Interviewer: The target is a bacterial DUF59 domain-containing protein, and the site combines helices and loops. The binder is a nanobody.

Target: MSEEKKSDAQEITVETVREALRAVMDPELHLDVITLGLIESIDLEAEPVDVKMLLTTPFCPYGPWLVQQVKDVAEHACGRAVKVEVLPKQWSPEMMEDPSLLGFF

Starting binder: QVQLVETGGGLVQAGGSLRLSCAASGRTDSIYSMAWFRQAPGTEREFVALIITRYLTFYADSVKGRFVISRDNDKNMAYLQMNSLKSEDTAIYYCGARDRRSVESKDPSGKFDYWGQGTQVTVSS

Modelled complex:
């Protein structure tokens, strides 16, 4: 009884939100935002939930769309309002889970 | 299947400039990224420059500020503009391309799927 009650509960963690965000694909790089290392931080203790992210380039024409996708998916995953901030930090391939996917690391 | 052909190599004096071209043919809509590598005799093949999109380019430290990679997707071409050439830039320059399917499948064993035959660049002092 207690074991089944615990297994039925969904715990919202940074990891569960990050896994949900793998559904958000960068339309130019054809890899998800987690694989690319675009999600810098998720602060579940903030209200609204605070997500800090990067774009692969400041000139990306899909930037606003990608930010909205991150917001929508994170909100669905955690059931709470989410604010997404795009950091001015420059993205580099070393931030990826596996930089070798780009073909030279 | 993609075929890559490099052109534009040759002999140039130190301080000079040279422009390399890489023409892609075949299933070119599958090309994810293009890159230049180089190899001098007795050395390992060395990364020079990578272009993924017209906004995403990367360079080896040894060529930053001197070399510029660019890409024309409509013509299936990549270019390497080499300025302020040094004797240390003497090498065979290879064009490489990475297939989108290898990237999407997260295949770590195939860093670059296609290679050209290379073009010689010789910088004389």

How do they meet, numbering each chain sequentially?

Designer: The binder's loops, CDR1 to CDR3, cover target residues around L29, W91 and L102, while its framework reaches target F104. All structures and outcomes here are computed, not measured.

Interviewer: Assume the binder gets R98H+K106M. Is binding predicted to drop?

Designer: Yes, sharply. In CDR3, R98 hydrogen-bonds to target L101's backbone, while K106 makes a salt bridge with target D32 and a hydrogen bond to target T35. Histidine is shorter and methionine uncharged, which may explain it, but the variant has no reliable modelled position.

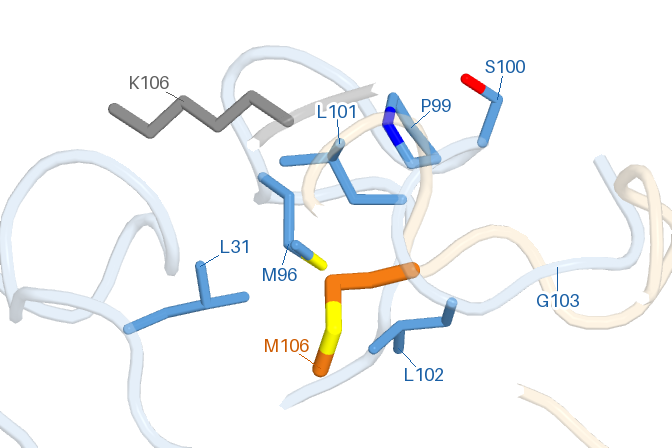
K106M is overlaid on the earlier pose, old side chain gray and new orange, with target residues including L31 and L101 blue. The close-ups each come from a single predicted structure, whose polar contacts are dashed; the description keeps to bonds found in a majority of the models.

Interviewer: Is predicted binding lower or higher after Y32F+E104D?

Designer: Much lower, with no trustworthy placement. Y32 in CDR1 hydrogen-bonds to target L29's backbone, and E104 in CDR3 rests against target H30. Either the missing hydroxyl or the shorter acid could matter.

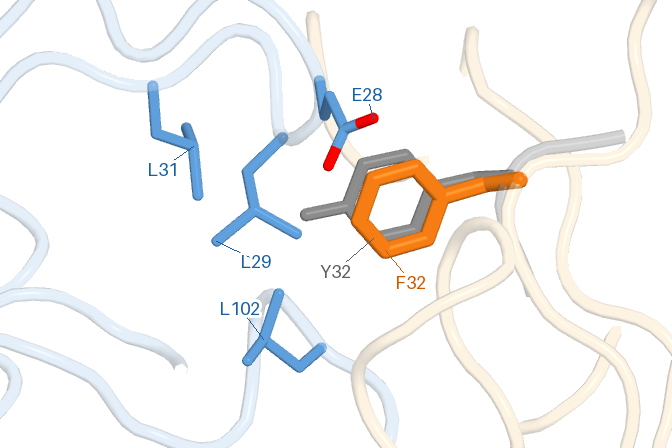
Y32F appears with target L29 and L102.

Interviewer: What's the predicted effect of Y55F+F58Y?

Designer: Negative. In CDR2, F55 keeps target T57 but loses target F59. Y58 adds target W91 and F104 alongside P93, apparently without compensating.

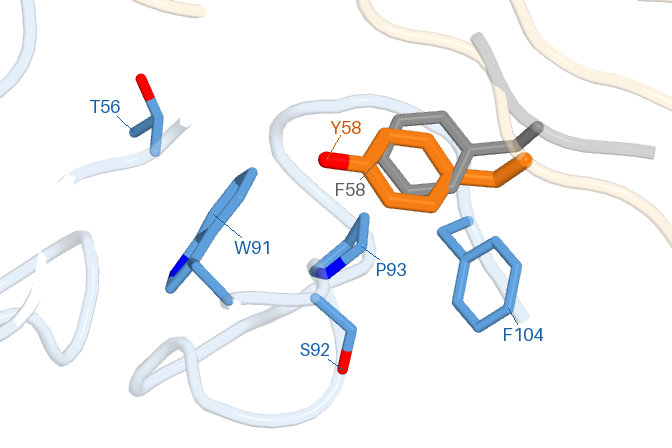
F58Y is shown near target W91, P93 and F104.

Interviewer: Could L50G+L56W weaken the interaction?

Designer: Yes, it's predicted to. In CDR2, glycine gives up most contact with target F104, and tryptophan trades target W91 for E28. Binder Y55 also loses its contacts, perhaps displaced by its bulkier neighbour.

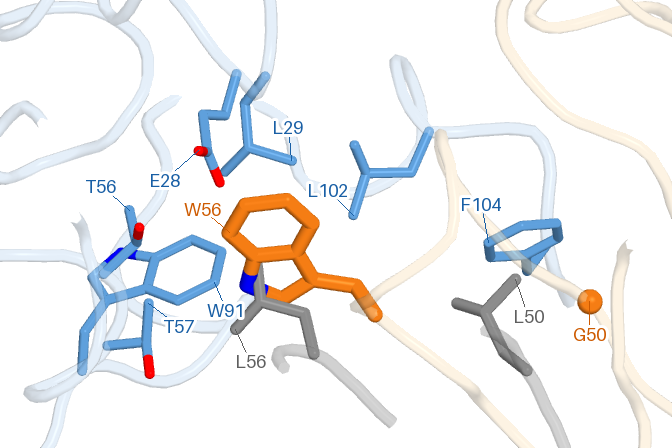
L50G+L56W appears with target E28, W91 and F104.

Interviewer: Suppose we introduce Y32W+E104N. Is binding expected to fall?

Designer: Yes, steeply, and the pose is uncertain. Tryptophan may not fit tyrosine's place between target L29 and L102, while asparagine shortens and neutralizes the side chain beside target H30.

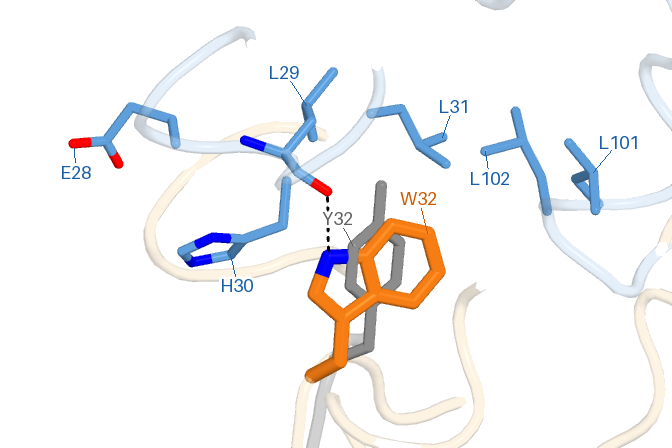
Y32W is drawn with target L29, H30 and L102.

Interviewer: Is modelled binding lower or higher after P108N+F112Q?

Designer: Higher, making this the current lead. In CDR3, F112 lay against target G103 and F104; Q112 hydrogen-bonds to the backbones of target G103 and F105. An amide plausibly suits that exposed backbone. N108 has no lasting contact, though removing proline could also help.

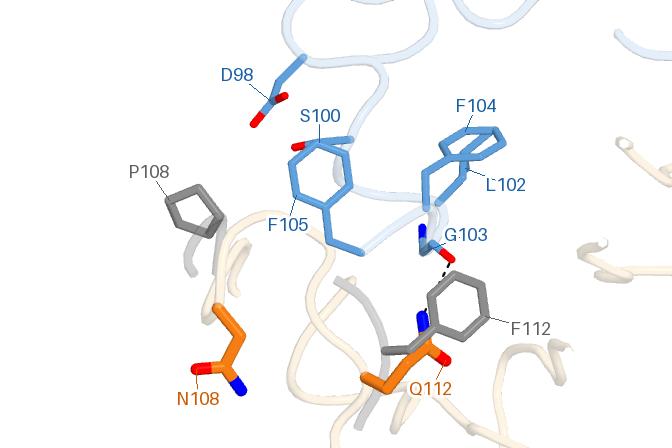
P108N+F112Q appears with target D98, G103 and F105.

Interviewer: How does Y32F+Q112F affect predicted binding?

Designer: Negatively, and strongly so. Both phenylalanines still touch the target, but the hydrogen bonds to target L29, G103 and F105 disappear. Nonpolar contact seems a poor replacement.

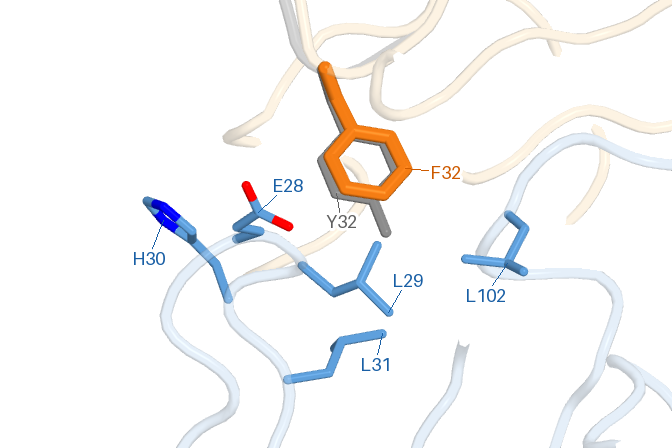
Y32F is shown beside target L29, H30 and L102.

Interviewer: Could R54E+Q112F weaken binding?

Designer: Yes, that's the prediction. Position 54 in CDR2 has no stable contact with either charge. The hydrogen bonds lost at 112 are the likelier cause, despite new ones from binder S109 and G110.

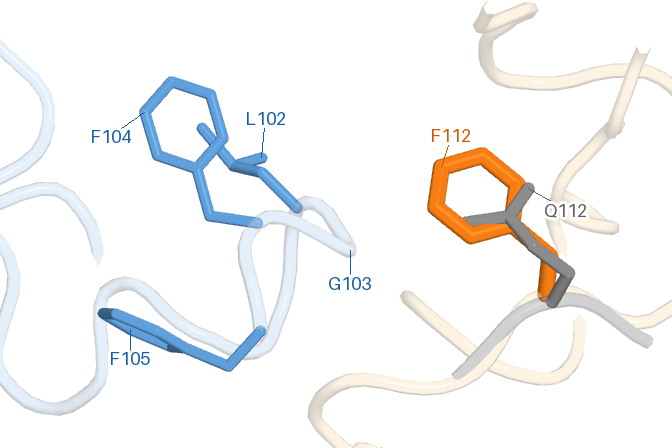
Q112F appears with target G103 and F105.

Interviewer: Assume K111E+Q112F instead. Is binding predicted to drop?

Designer: Yes, greatly. Position 112 loses the same bonds, neighbouring 111 stops brushing target F105, and the binder's framework F37 loses target F104 and F105. The charge reversal may add to the cost.

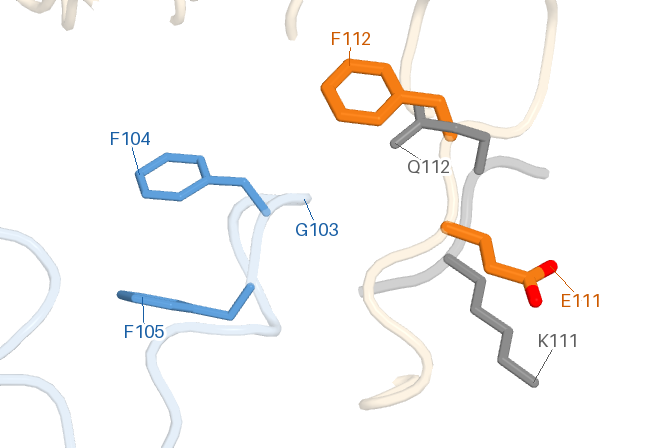
K111E+Q112F is drawn with target G103, F104 and F105.

Interviewer: Does Y55A+L56P leave expected binding lower or higher?

Designer: Far lower. Alanine loses the aromatic contact with target F59. Proline still meets target L29, but its constrained backbone may distort CDR2.

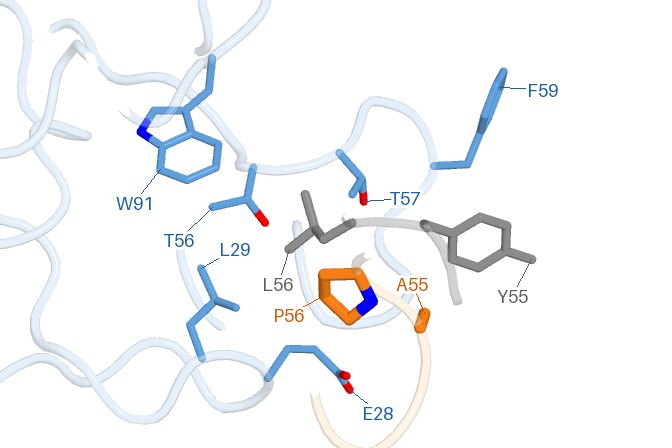
Y55A+L56P appears with target L29 and F59.

Interviewer: Briefly, what's the computed effect of I52D+K111V?

Designer: Very negative. I52 in CDR2 nestles against target L29 and L102, whereas aspartate only grazes L29. A charge among leucines probably outweighs V111's new contacts with target G103 through F105.

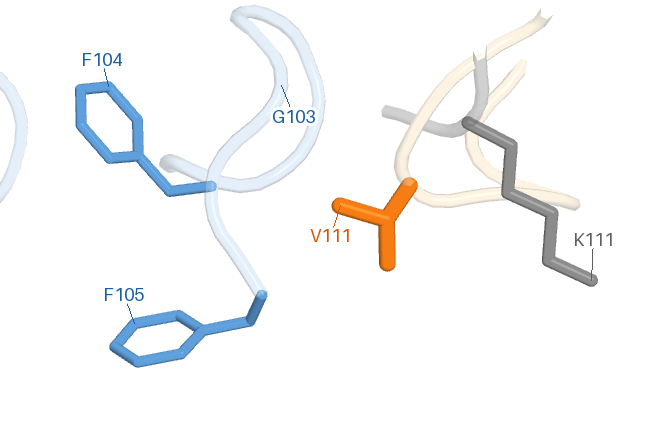
K111V is shown with target G103, F104 and F105.

Interviewer: Could L50T+K111T weaken the interaction?

Designer: Unlikely; it's predicted to strengthen it, and this becomes the current lead. The smaller T50 keeps target F104 but gives up L102 and G103, and T111 only skims target G103. Binder L56 gains target T56, yet the contacts don't readily explain the improvement.

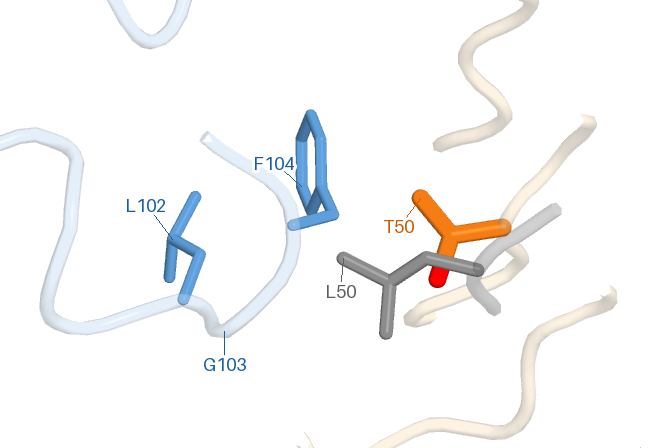
L50T appears with target L102, G103 and F104.

Interviewer: Suppose R100W+N108E comes next. Is binding expected to drop?

Designer: Yes, substantially. In CDR3, tryptophan loses most of arginine's contact with target H30. N108 lightly touches target D98, S100 and L101; glutamate brushes only the last, possibly repelled by the aspartate.

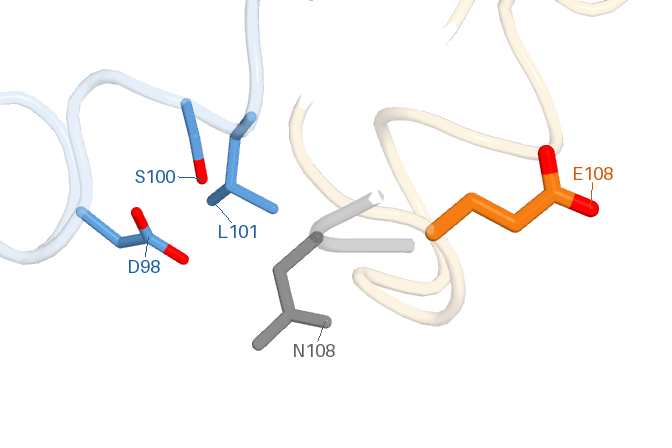
N108E is drawn with target D98, S100 and L101.

Interviewer: Is predicted binding lower or higher after Y32F+L56P?

Designer: Much lower. F32 loses the hydrogen bond to target L29 and contact with target H30, while P56 loses target L29 and W91. Both may loosen the hold on the same target loop.

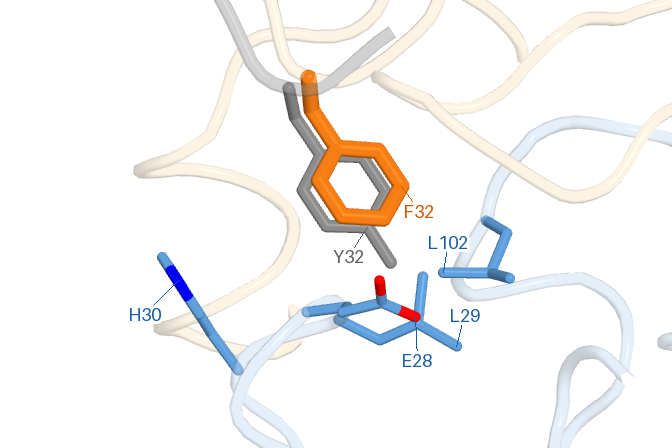
Y32F appears near target L29 and H30.

Interviewer: And the modelled effect of L56P+N108S, in brief?

Designer: Strongly negative, with no dependable pose to inspect. L56 lies against target L29, T56 and W91, while N108 makes only glancing contacts, so I suspect the proline.

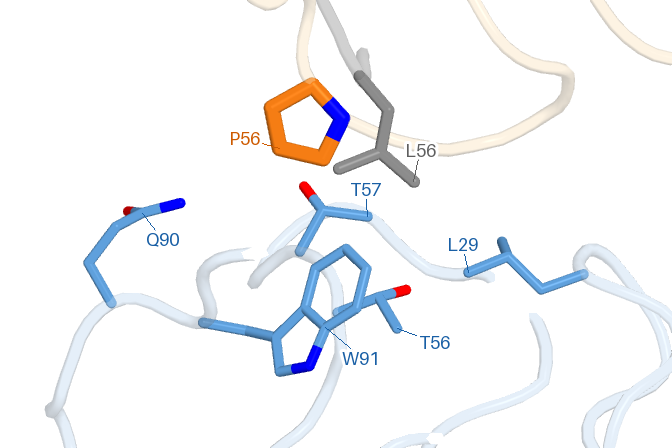
L56P is overlaid on the earlier pose, with target L29, T56 and W91.

Interviewer: Could T111L+Q112P weaken binding?

Designer: Yes, it's expected to. Leucine gains target F105, but proline, which cannot donate a hydrogen bond, loses the one to target G103. That loss may dominate.

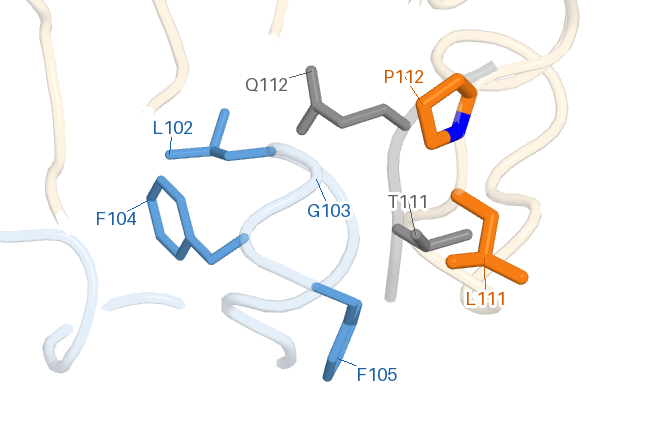
T111L+Q112P is shown with target G103 and F105.

Interviewer: Assume R100K+G110K were introduced. Is binding predicted to drop?

Designer: No, it's predicted to rise, and both CDR3 substitutions are kept. K100 preserves the positive charge and contact with target H30. K110 loses glycine's faint contacts, but binder N108 now hydrogen-bonds to target D98 and S100, suggesting the loop settles differently.

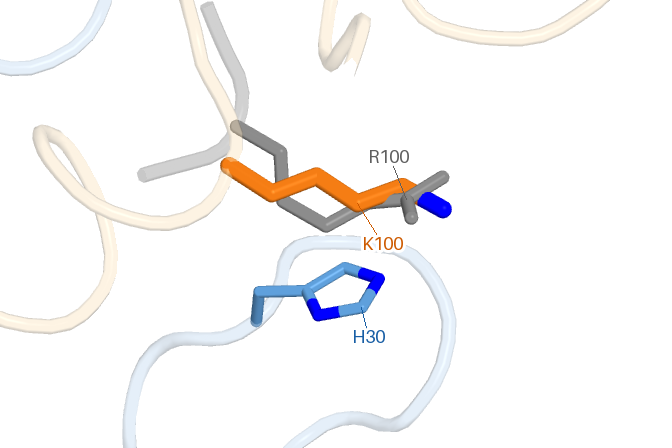
R100K appears beside target H30.

Interviewer: Which design is best overall?

Designer: That one, carrying L50T+R100K+P108N+G110K+K111T+F112Q. Its predicted binding is far better than the starting binder's, and its interface is modelled with confidence.

Final binder: QVQLVETGGGLVQAGGSLRLSCAASGRTDSIYSMAWFRQAPGTEREFVATIITRYLTFYADSVKGRFVISRDNDKNMAYLQMNSLKSEDTAIYYCGARDKRSVESKDNSKTQDYWGQGTQVTVSS

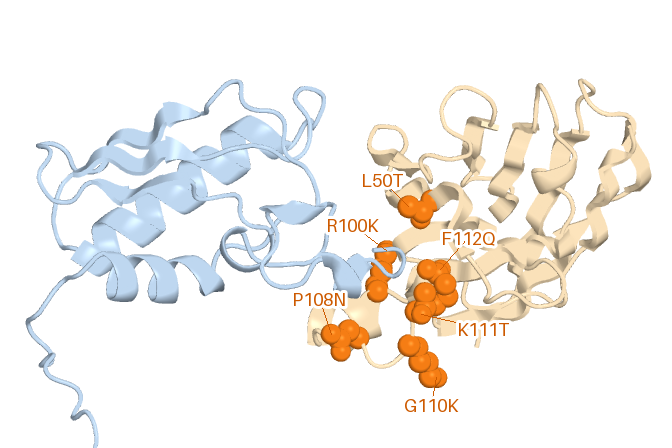
The final complex shows the target pale blue, the binder pale orange and the changed side chains as orange spheres.

Interviewer: What does this target want from a binder?

Designer: Substitutions come in pairs here, so individual roles are inferred. The predictions favor hydrophobic packing supported by hydrogen bonds to the target's backbone. For packing, they favor binder I52 against target L102, binder L56 against target L29 and W91, and aromatics at binder 47, 55 and 58 against target F104, F59 and P93. Threonine suffices at 50. For backbone bonds, they favor binder Y32, R98 and Q112, reaching target L29, L101 and G103 respectively.

Elsewhere in CDR3, they favor K100 and E104 beside target H30, K106 paired with target D32, and a neutral N108 by target D98 and S100. They argue against phenylalanine or tryptophan at binder 32, glycine at 50, acids at 52 or 108, alanine at 55, proline or tryptophan at 56, and phenylalanine or proline at 112.